Mutating a nanobody against an ADP-ribosyltransferase

The target, an ADP-ribosyltransferase: MTTWWHGGRFPADGLLIPQPMMRSGRPGDGWVYITSERDLAATYAATLRGAWLMQVEPVGDIEPDPESRLDTSFRCRSARVLRRYTLSRAELEQRRAVMASLGITP

The starting nanobody binder, numbered sequentially along its chain: QVQLVESGGGLVQAGGSLRLSCAASGFTVSTSTMAWFRRAPGKEREFVAAILSFGGRTFYTDSVKGRFTISRDHAKNTVSLQMNSLRPEDTAVYYCATVDLSSLTKYWGQGTRVTVSA

The predicted pose of the binder on its target:
Amino acid sequence: MTTWWHGGRFPADGLLIPQPMMRSGRPGDGWVYITSERDLAATYAATLRGAWLMQVEPVGDIEPDPESRLDTSFRCRSARVLRRYTLSRAELEQRRAVMASLGITP
Amino acid sequence: QVQLVESGGGLVQAGGSLRLSCAASGFTVSTSTMAWFRRAPGKEREFVAAILSFGGRTFYTDSVKGRFTISRDHAKNTVSLQMNSLRPEDTAVYYCATVDLSSLTKYWGQGTRVTVSA
């Protein structure tokens, strides 16, 4: 059984749906992105302001993320939030520092 | 177990182009970002470009924006740096880097030398 994770803003009704505008400023592509790697989702959550680490259940079919060759990155049309977590200050700082050391800032 | 191998460096005249590649192996390590850094003679390593593996967002240092493009090749599990309109000040050893997100340990390649002649 695969545990699925998402790093992002918490949806008010507990259902993640595709966003109309991606963080890059591009129009949304109709997908919710999920991963089996907690550490990947936690790092993504650390790079967004006001973001949560969420354990999710995909609704309907899932498919590989076409922009990633990681066998842990997938997408679905919607996902139900099962639990949400606030990263500790220490974990947030560690993940932000390591990402900043690679040129990535929030 | 993570290994990074850069290739594609060489000698090129100013105004020319080169394409660098970074091949990653050791897929038991979670990677969220691949980045390129460079070190010119007598200088410290500096950030050039990065691409997030989740979501595909790209980042560039100001001096290379519009000239360099970082991209992924899904078939080969590689990240590339297309360098156009090269200038003598782009002369450096170029390194790719990643991080293991579980241990937060950074990994570096051996580097590939790029020389841009006037």

All structures and effects on binding were computed, and none was measured experimentally.

In round 1, L52R and G55D, placed together in the starting design, shifted predicted binding favorably. In the binder's CDR2 loop, L52 had rested against target I104. Arginine, a long hydrocarbon stem with a polar tip, kept that contact and added a hydrogen bond to the target's T105 backbone, despite nearing the like charge of R23. The binder shifted on the target, with D55 only grazing target R23 and S24. Both mutations were carried forward, their shares of the gain unknown.

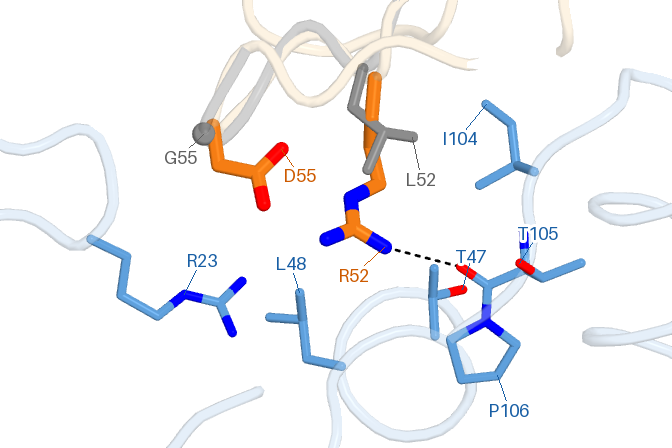
L52R and G55D near target R23, I104 and T105, with the old binder laid onto the new pose, old side chains gray, new ones orange and target residues blue. Only one of the repeated predictions is pictured each time, with dashes for its possible hydrogen bonds; the discussion ignores those that don't recur across predictions.

When introduced in round 2, D55S was predicted to impair binding severely relative to the best design so far. The binder could no longer be placed reliably on the target. The aspartate's faint contacts did not explain so large a loss, and D55 stayed.

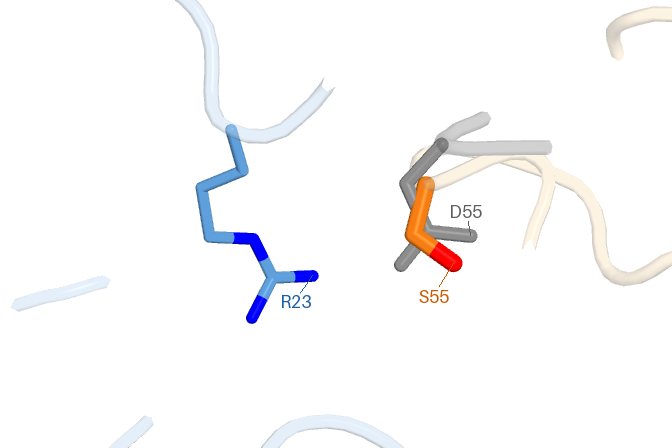
D55S near target R23, with the variant laid onto the earlier design's pose.

Round 3 paired T31N with S102H: predicted binding deteriorated. In CDR1, N31 turned glancing contacts into packing against target L70 and a hydrogen bond to S73. In CDR3, S102 had bonded to target E37 and touched L40, whereas histidine bonded to D39. Binder R52 and R57 also lost their hydrogen bonds to the target's C-terminal backbone, which may have outweighed the gains. Neither mutation was kept.

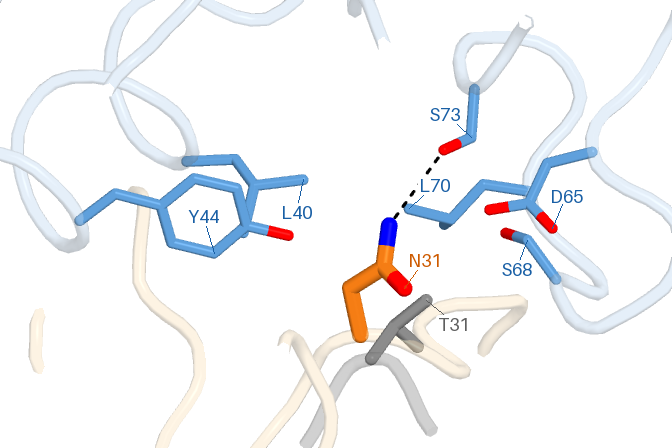
T31N with target S68, L70 and S73.

In round 4, the interface with F54V, V99I and L101Q was predicted to be far worse, and all three were dropped. Binder F54 had lain against target Y44 and L48, V99 against target L102, and L101 among target L40, T43, Y44 and M99. No dependable binding arrangement emerged. Shrinking a ring or putting a polar amide into a largely hydrophobic patch could have been costly, but no single mutation could be blamed.

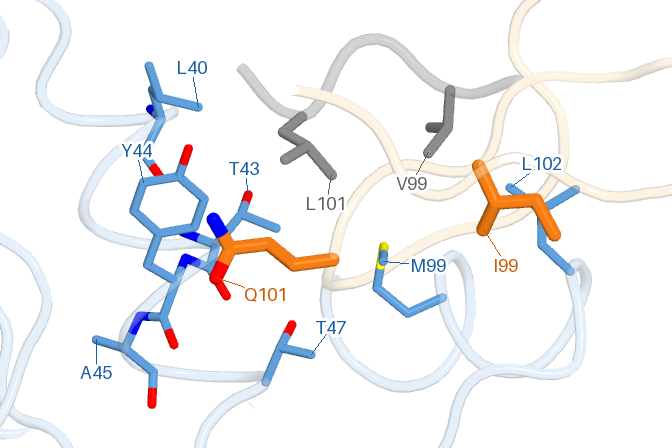
L101Q and V99I near target L40, Y44, M99 and L102, with the variant laid onto the earlier design's pose.

In the F27R variant of round 5, the binder's modeled hold was about unchanged. F27, in CDR1, had only brushed target R69, while arginine formed a salt bridge with target E37. Losses elsewhere, including binder R52's bond to target T105, may have offset the new charge pair. The mutation was not adopted.

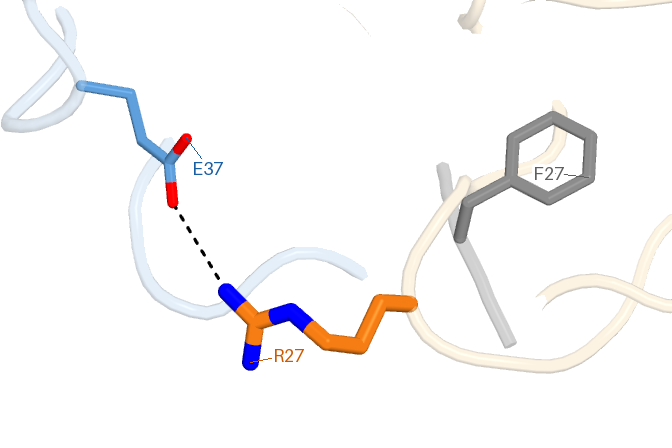
F27R and target E37, with the old binder laid onto the new pose.

In round 6, A50I and D55E, placed in the best design so far, shifted predicted binding sharply for the worse. In CDR2, the small A50 had sat against target I104, and D55 had skimmed target R23 and S24. Crowding by isoleucine was a possible cause, but the variant's placement was too uncertain to tell. Both were discarded.

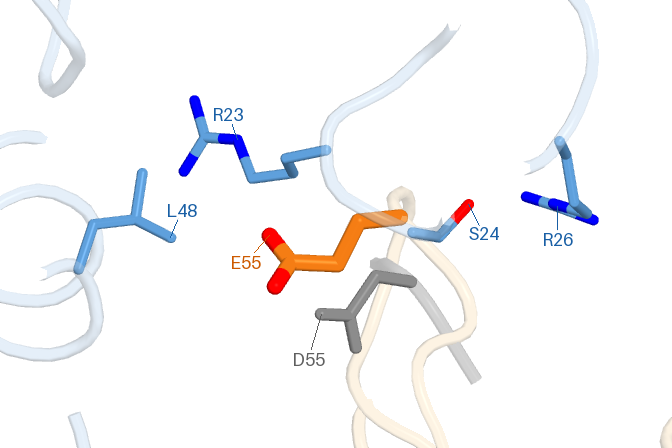
D55E with target R23, S24 and R26.

When introduced in round 7, T28H and V99W greatly impaired computed binding. Binder T28 had touched target S68 and bonded to the R69 backbone, while binder V99 met target L102. Tryptophan may have been too bulky for that space, though no trustworthy complex emerged and the histidine could also have contributed. Neither was retained.

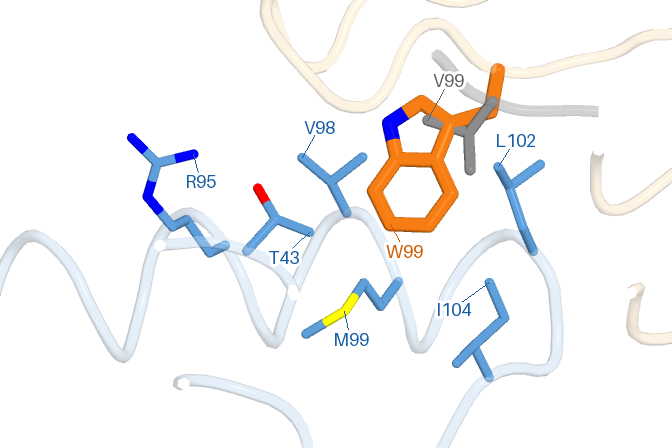
V99W among target V98, M99 and L102.

Round 8 tried R57P: predicted binding deteriorated greatly. R57, in CDR2, had hydrogen-bonded to the backbone of target P106. Proline made no lasting contact, and binder R52's bond to target T105 vanished too. Proline cannot donate a hydrogen bond and restricts the backbone, so it may have loosened the loop's grip on the target's tail. R57 stayed.

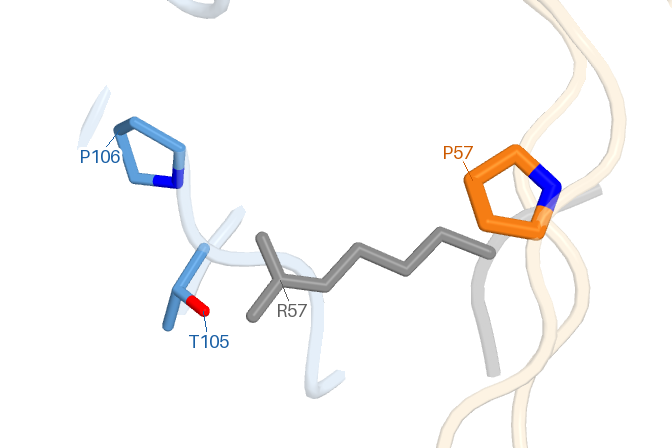
R57P beside target T105 and P106.

In round 9, the interface with F27Y was predicted to be better than that of the best design so far. Tyrosine added a hydroxyl but, like phenylalanine, only grazed target R69, and binder S102 lost its bond to target E37. The contacts did not explain the gain. Y27 was carried forward.

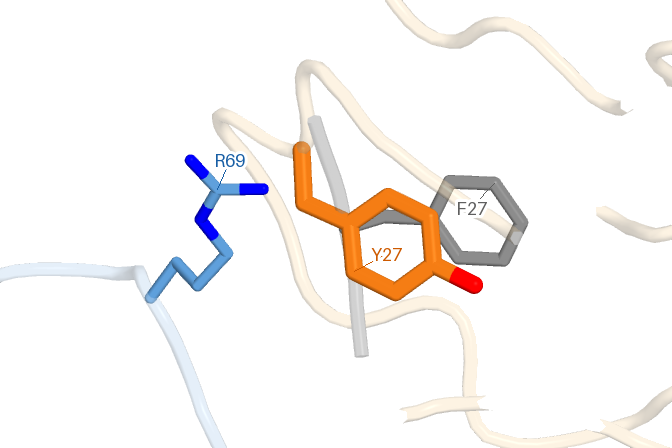
F27Y beside target R69.

In round 10's variant, with Y27F, F54I and D55L, the modeled hold was much weaker. Binder F27 lost the light touch on target R69, and I54 kept target Y44 while trading L48 for Y33 and L40. Binder L55 met target M22 and Y33, and the backbone bond at this position moved from target S24 to R26. Meanwhile binder A50 and L101 lost contact with target I104 and Y44, respectively, so the new packing may have come at the expense of the old. All three were dropped.

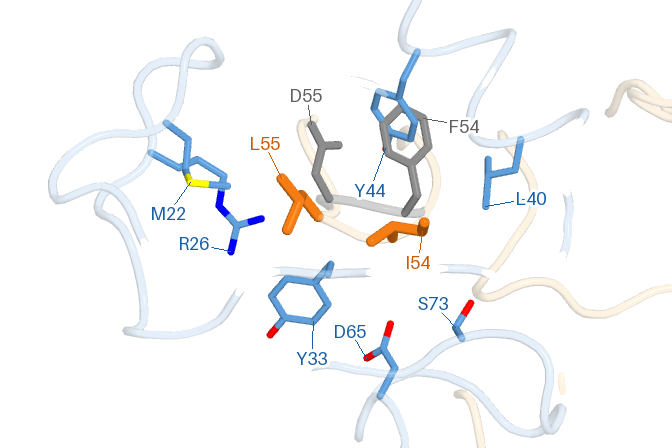
F54I and D55L near target M22, Y33 and Y44, with the old binder laid onto the new pose.

In round 11, D55L, G56D and S102I, placed in the best design so far, shifted predicted binding very favorably. Binder position 55 gave up its backbone bond to target S24, and this time leucine settled against target Y44 and L48. Where G56 had hardly reached target S24, aspartate hydrogen-bonded to it, touched M22 and formed a salt bridge with R26. Binder I102 extended serine's contact with target L40 to E37, and binder R52 now bonded to target T47. Added hydrophobic packing and a matched charge plausibly worked together, and all three were carried forward.

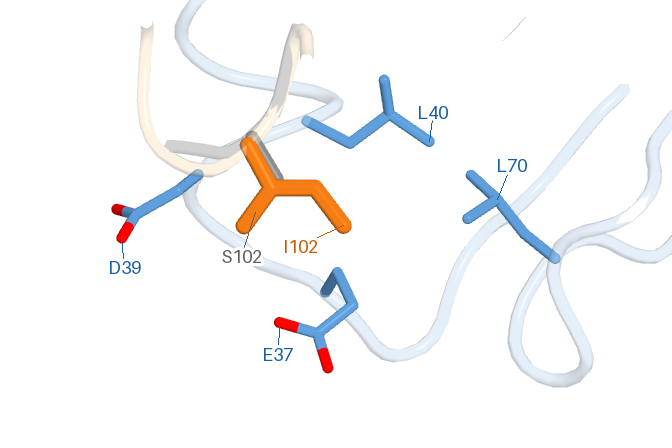
S102I with target E37, D39 and L40.

When introduced into this new design in round 12, the reversal I102S greatly impaired predicted binding. Serine lost isoleucine's packing against target E37 and L40 and merely brushed D39, while several CDR2 contacts also slipped. The larger hydrophobic side chain apparently helped seat the whole binder, and I102 stayed.

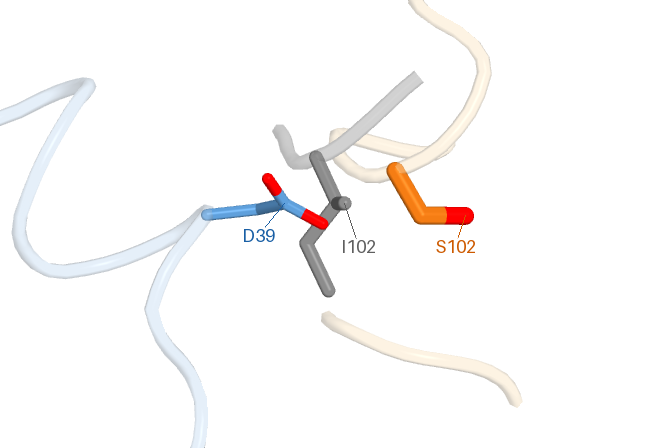
I102S near target D39, with the old binder laid onto the new pose.

Round 13 made the reversal D56G: computed binding fell steeply. With no side chain, glycine lost the contacts with target M22, S24 and R26, and neighboring binder L55 came away from target Y44. This suggested that the aspartate anchored CDR2 to a positively charged target loop. D56 was retained.

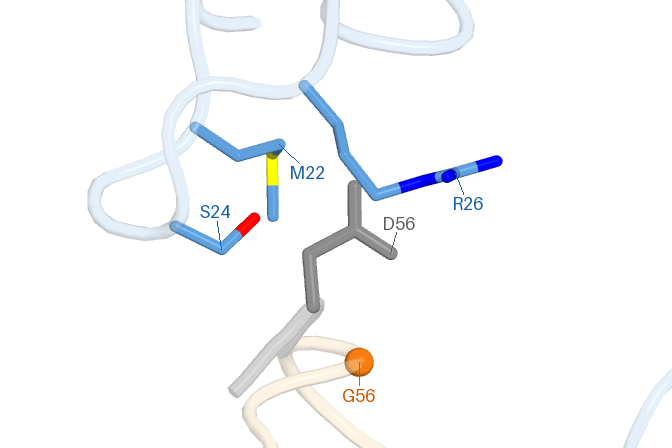
D56G with target M22, S24 and R26.

In round 14, the interface with R52L and I102S was predicted to be worse. Binder R52 had bonded to both the side chain and backbone of target T47 and leaned on M99 and I104, whereas leucine, lacking a polar tip, scarcely reached T47 and I104. Binder S102 this time kept target L40 and bonded to E37. The loss was smaller than with I102S alone, so the cost of R52L itself was unclear. Neither was kept.

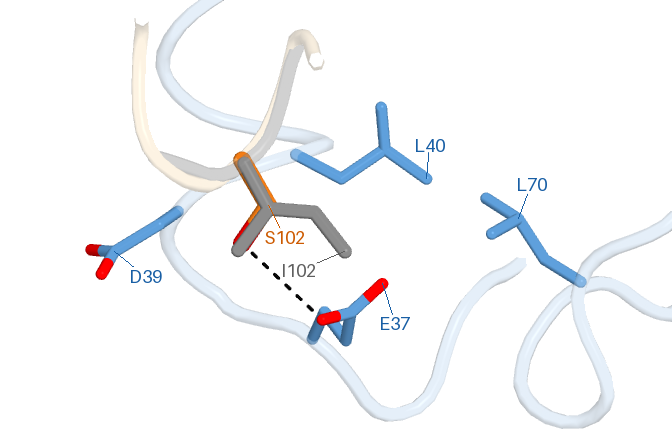
I102S with target E37, D39 and L40.

In the L55D variant of round 15, the predicted hold was weaker. Aspartate lay against target R23, leaving leucine's partners Y44 and L48, and binder R52 lost a bond to target T47. With D56 already supplying a negative charge, hydrophobic packing seemed more useful here, and L55 stayed.

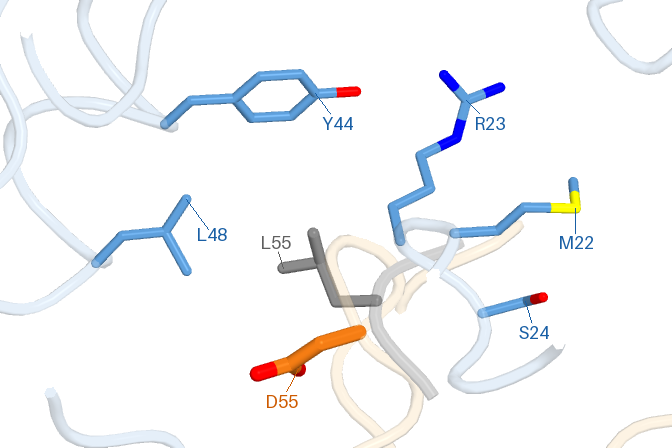
L55D with target R23, Y44 and L48.

In round 16, R52Y, R57K and F59Y, placed in the best design so far, left predicted binding about where it was. Binder Y52 preserved much of arginine's role, bonding to target T47 and touching M99 and I104. Binder K57 lost arginine's bonds to the target's T105 and P106 backbone, but Y59 kept phenylalanine's contact with target I104 and added a bond to T105, perhaps compensating. The set was not adopted.

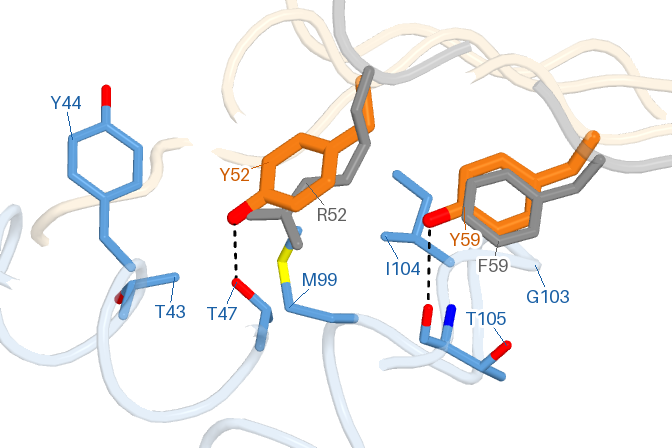
R52Y and F59Y with target T47, M99, I104 and T105.

The best design overall came from round 11, carried F27Y, L52R, G55L, G56D and S102I, and was predicted to bind far better than the start: QVQLVESGGGLVQAGGSLRLSCAASGYTVSTSTMAWFRRAPGKEREFVAAIRSFLDRTFYTDSVKGRFTISRDHAKNTVSLQMNSLRPEDTAVYYCATVDLISLTKYWGQGTRVTVSA

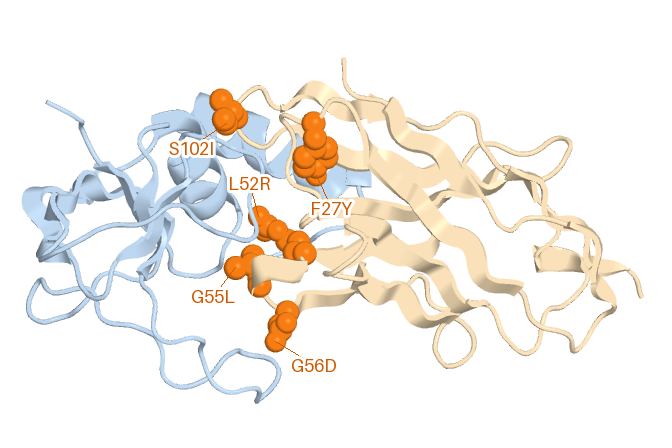
The whole final complex, with the target pale blue, the binder pale orange and side chains that differ from the start as orange spheres.

The predictions favored a binder that covered the target's hydrophobic surface around L40, Y44 and L48, using an aromatic F54 and aliphatic L55, L101 and I102. A second patch, target L102 and I104, was held by the binder's small A35, A50 and V99 and aromatic F37, F47 and F59. The favored polar groups were an aspartate at binder 56 facing target S24 and R26, a large hydrogen-bonding residue at 52 reaching target T47, and a donor such as R57 for the target's C-terminal backbone. Tyrosine was preferred at binder 27, for unclear reasons.

On the binder, the predictions disfavored serine at 55 or 102, a return to glycine at 56, proline at 57 and a second aspartate at 55 beside D56. Extra bulk at 50 or 99, smaller residues at 54 and a polar residue at 101 also fared poorly, though only in combination with other mutations.